Designing a small helical binder for ribosomal protein uS8

How can a small protein hold on to a surface that is both greasy and charged? The site on small ribosomal subunit protein uS8, from the Microgenomates group, mixes hydrophobic side chains with arginines and lysines across strands and loops. Covering nonpolar groups can favor binding, but taking polar groups out of water is costly unless they find new partners.

The target sequence is: MSVNDHLSDLLSRITNATLRRKEEVTAPFTKLTMAVGEVLVREKYIQSVDQKNDGKSRKLVLRLRYVDGNPSITGLGRVSKPGVRIYVRSGRIPLVLGGKGLVIISTSKGVMSGSQARKKRLGGEVICKVW

The starting binder, a 66-residue minibinder, is: DPEELLEQYKTVVAFYEMELEENFGNSPELRKQFYDLMDEALAQGKNGKEMMAIGDKLLDEYEAQQ

A model of the two together, with the target as the first chain:
Amino acid sequence: MSVNDHLSDLLSRITNATLRRKEEVTAPFTKLTMAVGEVLVREKYIQSVDQKNDGKSRKLVLRLRYVDGNPSITGLGRVSKPGVRIYVRSGRIPLVLGGKGLVIISTSKGVMSGSQARKKRLGGEVICKVW
Amino acid sequence: DPEELLEQYKTVVAFYEMELEENFGNSPELRKQFYDLMDEALAQGKNGKEMMAIGDKLLDEYEAQQ
């Protein structure tokens, strides 16, 4: 994994943490990783996302969400990758698991869930999928 | 670069598999047409952008016929 792909790093850290039933995850802060975390909070996949400065670098801190001992996040996957960016118009925004999951899309109006982008009739770059 | 084209192929295929499964009823006929077109595009050395255009055209034509 490239050290310059902080989003892929974040997704891997979340996946590993949920397998181990950890309560929180830290990762390098970027505007994109923070924005993805905020979508995950709004969609109730995680409890909260915050940033923290430890004197050397900014870190992203995510508190994972569990219901009856089961992680709210079942899986995460990148969609758009460095070799090919996946752009979709609003009418082609995909569903995940018939709507039980979602895609996260970077639009001209910000990073948001696929359902929010569809309602706003915004297309954009499909960043990742969550279920 | 053949390795780069293969990575682009895999990324494009994974995305359209999601579209076919979720939004097009996972039609076996449409899926076969898609894979045939993607495999031909890879053999012709087309890049990911060209593969996306082919995939979009296939799905647009399918929708127009429904």
């Amino acid at each position: 994994m490239s050290v310059n792909d902080h989003l892929s790093d974040l997704l891997s850290r979340i996946t590993n943490a949920t397998l181990r039933r950890k309560e929180e995850v830290t990762a390098p802060f970027t505007k994109l990783t923070m924005a993805v975390g905020e979508v995950l909070v709004r969609e109730k996949y995680i409890q909260s996302v915050d940033q923290k400065n430890d004197g050397k670098s900014r870190k992203l801190v995510l508190r994972l969400r569990y219901v009856d001992g089961n992680p709210s996040i079942t899986g995460l996957g990148r969609v758009s990758k460095p070799g090919v960016r996946i752009y979709v118009r609003s009418g082609r925004i995909p569903l995940v698991l018939g709507g039980k999951g979602l895609v996260i899309i970077s639009t001209s109006k910000g990073v948001m869930s696929g359902s929010q982008a569809r309602k706003k009739r915004l297309g954009g770059e499909v960043i990742c999928k969550v279920w | 670069d053949p390795e780069e084209l293969l990575e682009q192929y895999k990324t494009v295929v994974a995305f359209y598999e999601m579209e076919l499964e979720e939004n097009f009823g996972n039609s076996p006929e449409l899926r076969k047409q898609f894979y045939d077109l993607m495999d031909e595009a890879l053999a012709q050395g087309k890049n990911g952008k060209e593969m996306m255009a082919i995939g979009d055209k296939l799905l647009d034509e399918y929708e127009a016929q429904q």

All structures and outcomes here come from calculation, and none has been measured in an experiment. Each candidate is made from, and compared with, the best design so far, called the parent sequence. At the outset, the model cannot place the binder on the target with confidence.

1. Q: What does F15M do in the binder's first helix? A: Predicted binding is reduced. A flexible methionine replaces an aromatic ring, but neither version has a dependable placement on the target, so contacts cannot explain the difference. The starting design remains the parent sequence.

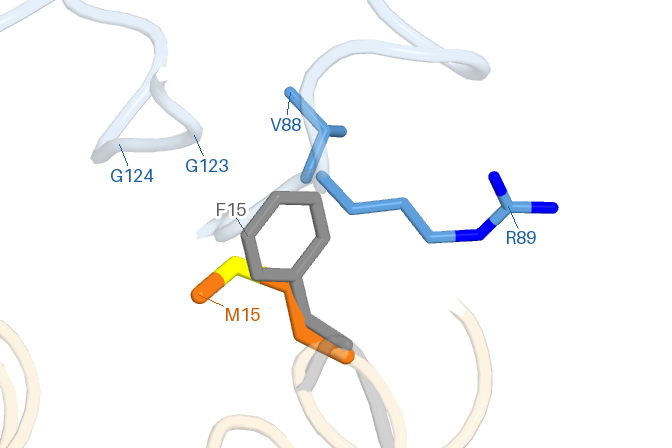
F15M near target V88 and R89, with the old binder laid onto the new pose; in all close-ups the old side chain is gray, the new one orange and target residues blue. Dashes in these pictures mark polar contacts in a single prediction; only those that persist from model to model count as bonds in the text.

2. Q: How does T11S + E63D fare, in the first and third helices? A: The calculation disfavors it. Each edit removes a carbon while keeping the hydroxyl or the acid. The binder's position is still uncertain, so no particular contact can be blamed, and both edits are dropped.

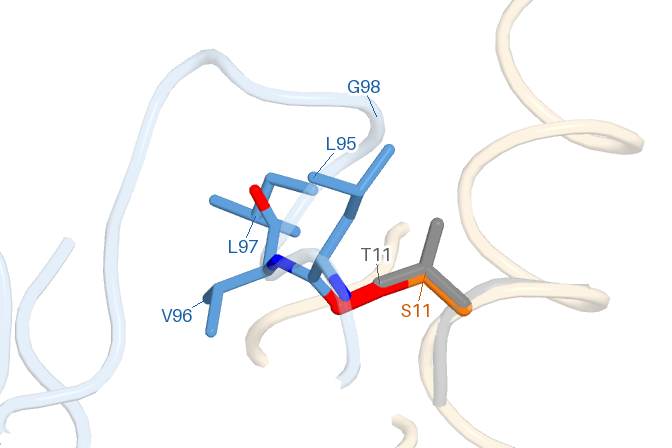
T11S near target L95, V96, L97 and G98, with the old binder laid onto the new pose.

3. Q: What follows from M52Q + D56E, both in the third helix? A: Predicted binding is greatly improved. The binder now settles into a defined position. Its Q52 hydrogen-bonds to the backbone of target R85 and rests against target I86, while its E56 forms a salt bridge with target R92. Glutamine offers an amide that methionine lacks, and glutamate reaches farther than aspartate. Either or both could account for the gain, and the pair enters the parent sequence.

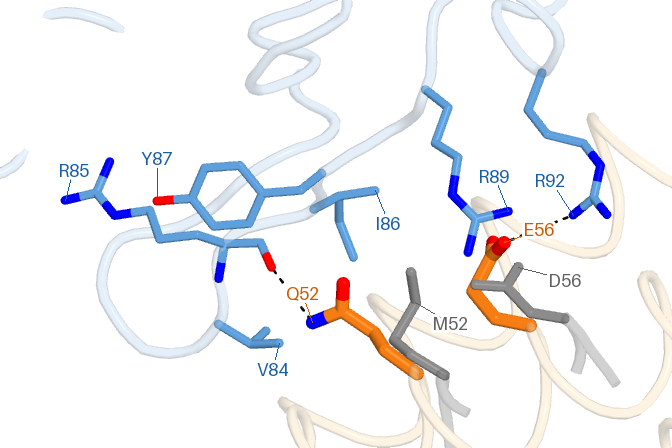
M52Q and D56E with target V84, R85, I86, Y87, R89 and R92.

4. Q: What happens with T11W in the first helix? A: The modelled interface deteriorates sharply. Binder T11 lies against target K81, V84 and I86. Tryptophan keeps K81 and V84 and reaches R78 and V79, but leaves I86, while binder E7 comes against K81. Touching more residues need not mean fitting better, and the large ring probably sits poorly here. Threonine stays.

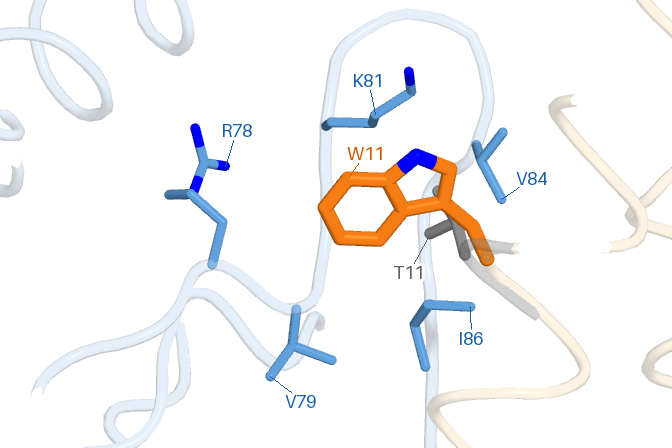
T11W with target R78, V79, K81, V84 and I86.

5. Q: Where does L59A + E63S lead, in the third helix? A: This candidate is predicted to bind far more weakly. In the parent sequence, L59 leans on target R92 and E63 pairs with its charge. With both shortened, the binder has no reliable placement. Removing nonpolar and ionic support for the same arginine is a plausible cause, though the shares cannot be separated. Neither edit is kept.

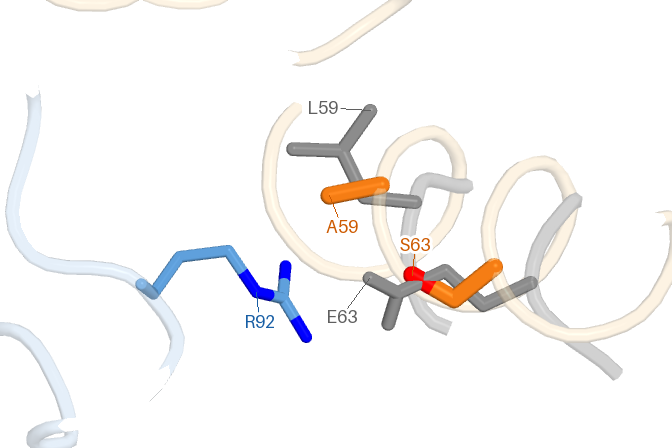
L59A and E63S with target R92.

6. Q: What is the effect of F15V + F24Q, in the first helix and the loop after it? A: The calculation strongly disfavors it. Binder F15 covers a hydrophobic patch made of target V79, I86, V88 and P94, and binder F24 meets target R92. Without the two rings, the model cannot dock the binder convincingly. Valine may be too small to span the patch, although F24Q could also contribute. Both phenylalanines remain.

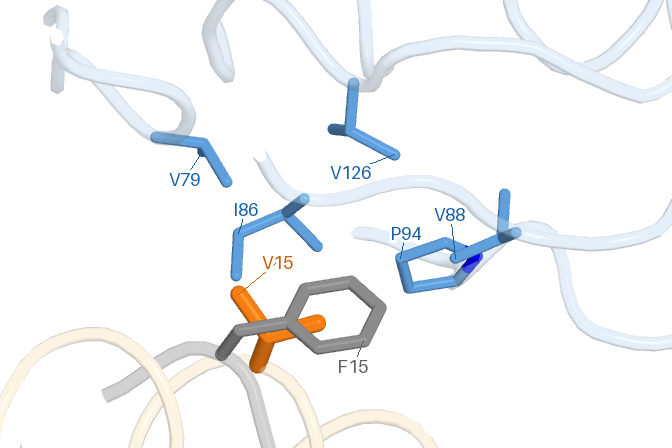
F15V with target V79, I86, V88, P94 and V126.

7. Q: How does E22S, late in the first helix, affect the design? A: The modelled interface improves. Glutamate contacts target L95 and V96 and hydrogen-bonds to the backbone of L97 and G98. Serine instead nestles against P94 and L95 and bonds to the L95 backbone. Binder N23 gains contact with target R92, including a backbone hydrogen bond, and binder M18 reaches target V79, though T11 loses target K81. A small, neutral side chain seems to let the helix sit better against this loop. E22S is carried forward.

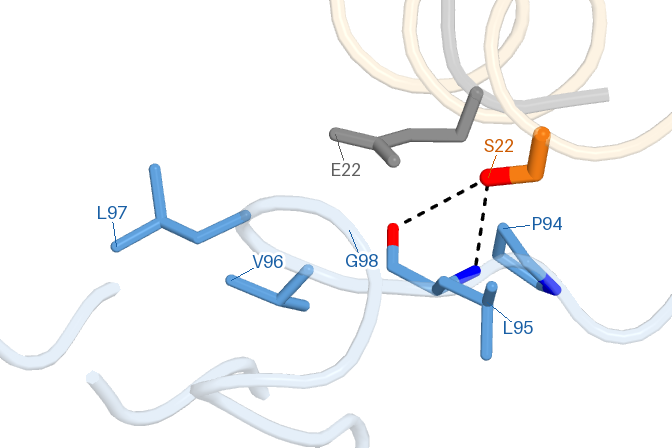
E22S with target P94, L95, V96, L97 and G98.

8. Q: What comes of F24W + E63K, in the loop and third helix? A: Predicted binding is essentially unchanged. Tryptophan lies against target R92, which F24 now only grazes, while lysine gives up the E63 salt bridge to that arginine and finds no lasting partner. Binder Q8 gains target G83, and N23 loses its packing against R92. Gains and losses may cancel. The parent sequence stands.

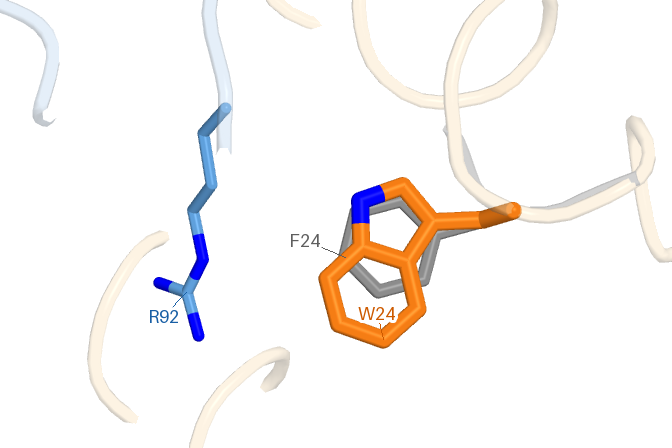
F24W with target R92.

9. Q: What about D1S + Y35K, at the binder's N-terminus and in its second helix? A: The calculation shows no real preference. Neither position makes lasting contact with the target before or after, which probably explains the tolerance. Binder F15 picks up target V126 without evident benefit, and the edits are set aside.

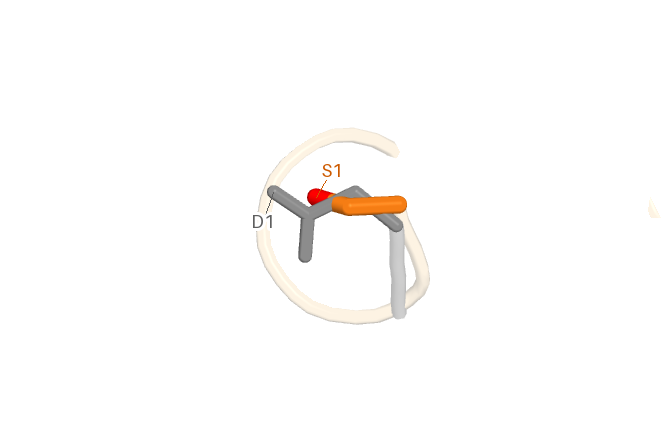
D1S, with no target residue close enough to be drawn.

10. Q: What does E7D do, early in the first helix? A: Predicted binding stays about the same. Binder E7 only brushes target K81, whereas aspartate forms a salt bridge with it. An ion pair at the edge of an interface competes with water, so it may add little. E7 is retained.

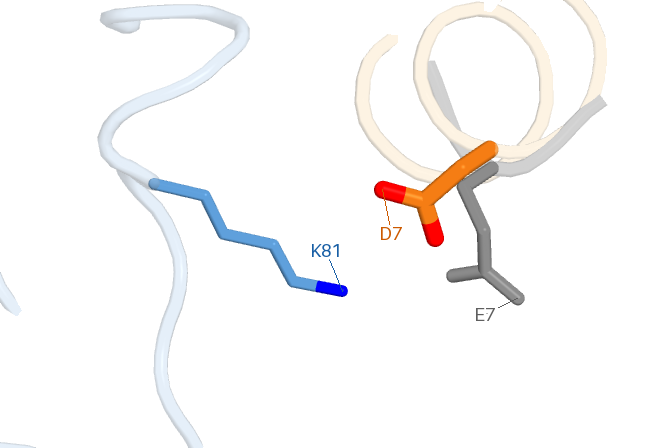
E7D with target K81.

11. Q: How does E63L fare in the third helix? A: The candidate is predicted to bind more weakly. The salt bridge to target R92 gives way to a glancing leucine contact. Binder E19 now pairs with R92, but N23 loses its packing there and its hydrogen bond to the target I93 backbone. Since lysine is tolerated alongside F24W, the lost bridge may not be the whole explanation; leucine may also suit this polar spot poorly. E63 stays.

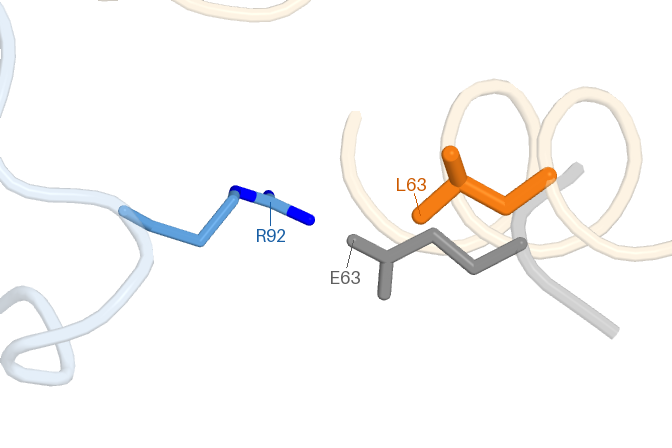
E63L with target R92.

12. Q: What results from E19P + L59F, in the first and third helices? A: Predicted binding is reduced. Binder position 19 shifts from target R92 to P94, while F59 touches R92 as leucine does. Binder T11, F15 and M18 gain target K81, V126 and V103, respectively. However, M18 loses V79, S22 loses P94, and N23 loses its bond to the R92 backbone. Proline, lacking a backbone NH, may distort the helix, but the bulkier F59 could also matter. Both are discarded.

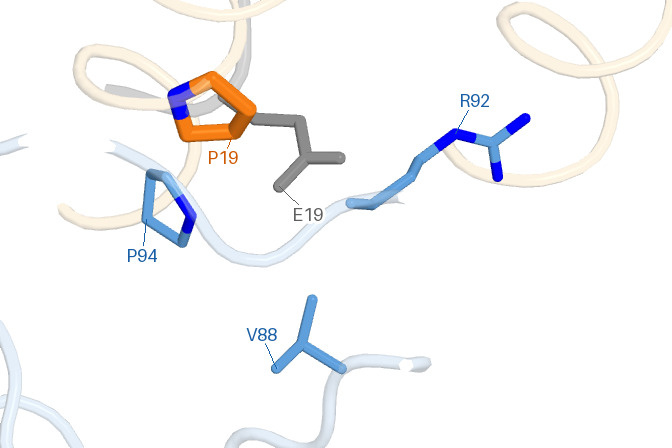
E19P with target V88, R92 and P94.

13. Q: What happens with T11N + S22M, both in the first helix? A: The modelled interface deteriorates badly. In the parent sequence, T11 sits against target V84 and I86, and S22 bonds to the target L95 backbone. The candidate has no trustworthy binding position. Asparagine is more polar than threonine, and methionine replaces serine's hydroxyl with bulk, so either could spoil the fit. Neither is adopted.

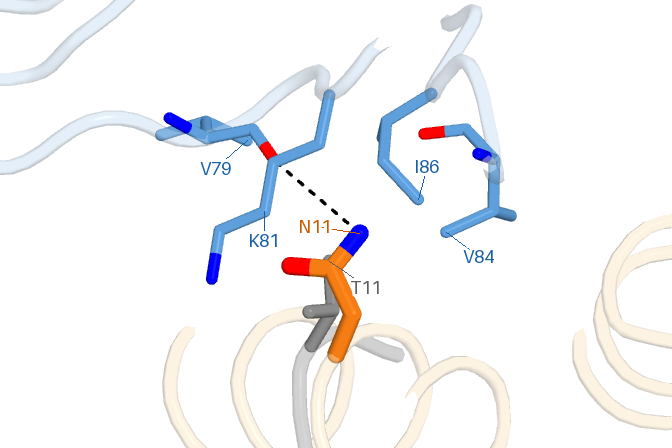
T11N with target V79, K81, V84 and I86.

14. Q: Where does F15S + E56Q take the design, in the first and third helices? A: Much weaker binding is predicted. Of the target residues under binder F15, serine keeps I86 but loses V88 and P94. Glutamine at 56 reduces the salt bridge with target R92 to a hydrogen bond. Uncovering the hydrophobic patch and removing a charge are both likely costs, of unknown relative size. The parent sequence is kept.

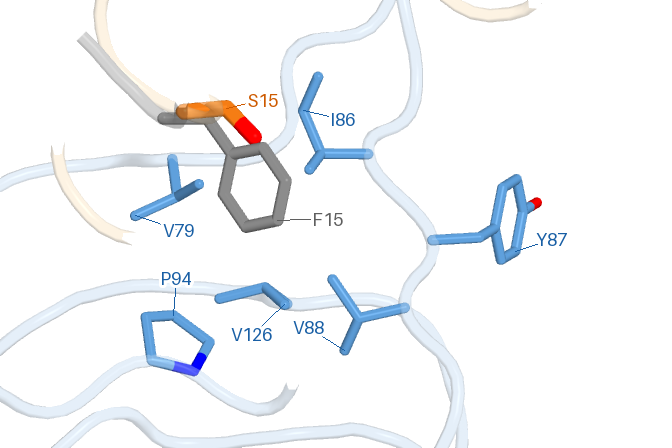
F15S with target V79, I86, Y87, V88, P94 and V126.

15. Q: What is the outcome of M18K + L59I, in the first and third helices? A: The calculation disfavors it heavily. Binder M18 lies on target V79 and P94, and L59 on target R92; after the edits, the model is unsure where the binder sits. Lysine brings a positive charge to a greasy spot on a basic surface, and isoleucine branches closer to the backbone than leucine. Either might be responsible, and both are dropped.

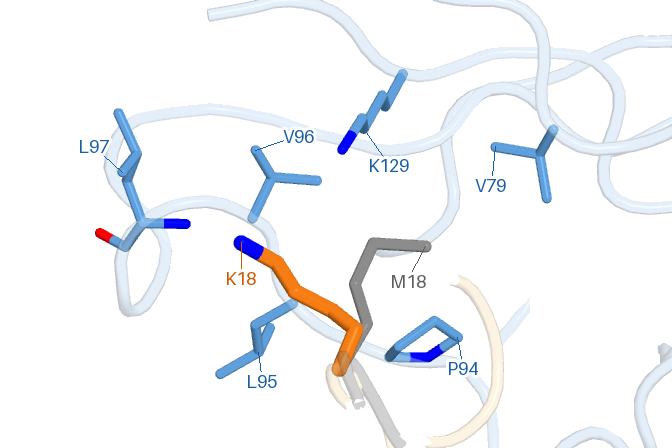
M18K with target V79, P94, L95, V96, L97 and K129, the variant laid onto the earlier design's pose.

16. Q: What follows from N23D + D60W, in the first and third helices? A: Predicted binding falls steeply. Binder N23 hydrogen-bonds to the backbone of target R92 and I93, whereas aspartate only skims G91 and I93. Binder D60 bridges to target R89 and R92, whereas tryptophan hardly reaches R92. Losing those salt bridges is a plausible cause, as is placing an acid near backbone carbonyls. Neither edit goes forward.

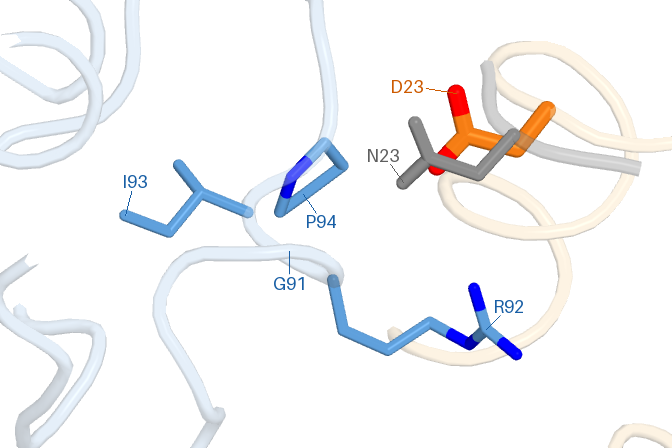
N23D with target G91, R92, I93 and P94.

17. Q: What does E19L do in the first helix? A: The modelled interface is about as good as before. Leucine touches target R92, as glutamate does. Binder F15 gains target V126, E56 lies closer against R92, and M18 trades target V79 for V103, while N23 loses its hold on R92. The charge at 19 appears dispensable, but the edit brings no advantage and is not kept.

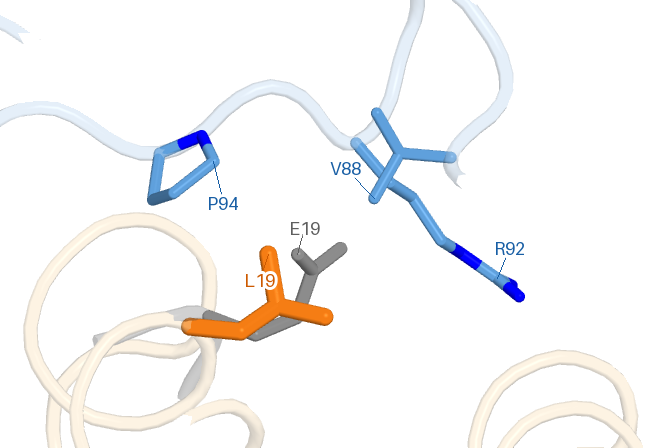
E19L with target V88, R92 and P94.

18. Q: How does E19V + N23V fare, one turn apart in the first helix? A: It is predicted to bind more tightly. Binder V19 moves from target R92 to P94, and V23 rests on R92 without asparagine's backbone hydrogen bonds. Binder F15 adds target V126, M18 exchanges target V79 for K129, and E56 adds packing against R92. Compact nonpolar side chains may fit this loop well enough to outweigh the lost bonds, though neither valine is tested alone. Both join the parent sequence.

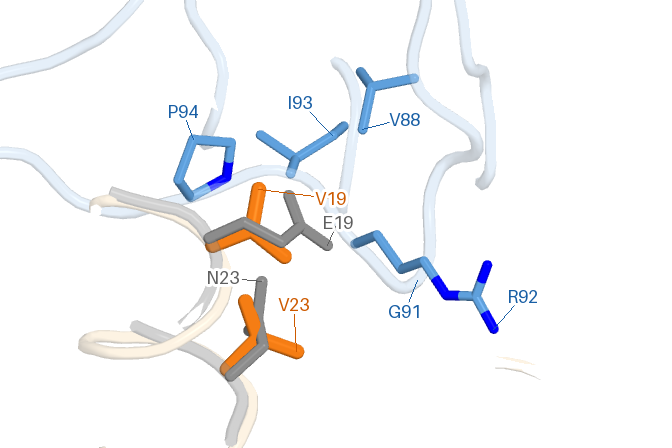
E19V and N23V with target V88, G91, R92, I93 and P94.

19. Q: What is the effect of S22D in the first helix? A: The calculation disfavors it. Like serine, aspartate contacts target P94 and L95 and bonds to the L95 backbone, so the contacts do not explain the decline. Partly burying a charge may be the cost, which would also fit the preference for serine over glutamate. S22 stays.

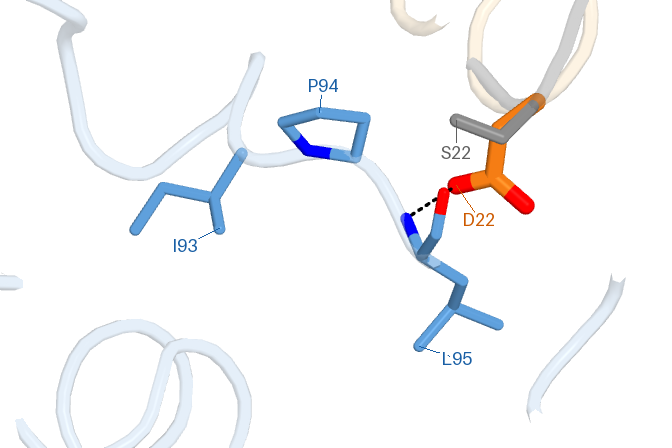
S22D with target I93, P94 and L95.

The best design overall is candidate 18, carrying E19V + E22S + N23V + M52Q + D56E. Its interface is modelled with confidence, and it is predicted to bind far more tightly than the starting design.

Its sequence is: DPEELLEQYKTVVAFYEMVLESVFGNSPELRKQFYDLMDEALAQGKNGKEMQAIGEKLLDEYEAQQ

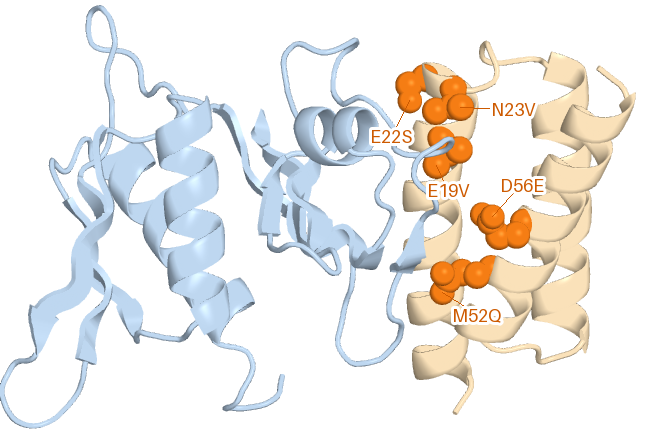
The whole final complex, with the target pale blue, the binder pale orange and the side chains that differ from the start as orange spheres.

What, then, does this target want? Along the binder's first helix, the predictions favor nonpolar cover. F15 spans target V79, I86, V88, P94 and V126, with modest-sized T11 against target V84 and I86, and M18 against target P94 and K129. Beside the target loop from R92 to L95, they favor the V19 and V23 pair and a small, neutral serine at 22 that bonds to the L95 backbone.

On the third helix, the predictions favor Q52, whose amide bonds to the backbone of target R85 and Y87, together with a row of acids. E56 and D60 pair with target R89 and R92, and E63 with R92, which binder L59 and F24 also flank. Several of these positions are tested only in pairs, so their individual worth is uncertain.

The calculations argue against tryptophan at binder position 11, an acid at 22 and leucine at 63. With the caution due to paired edits, they also disfavor a small residue at 15, lysine at 18, proline at 19, replacing L59, and removing the acid at 56 or 60.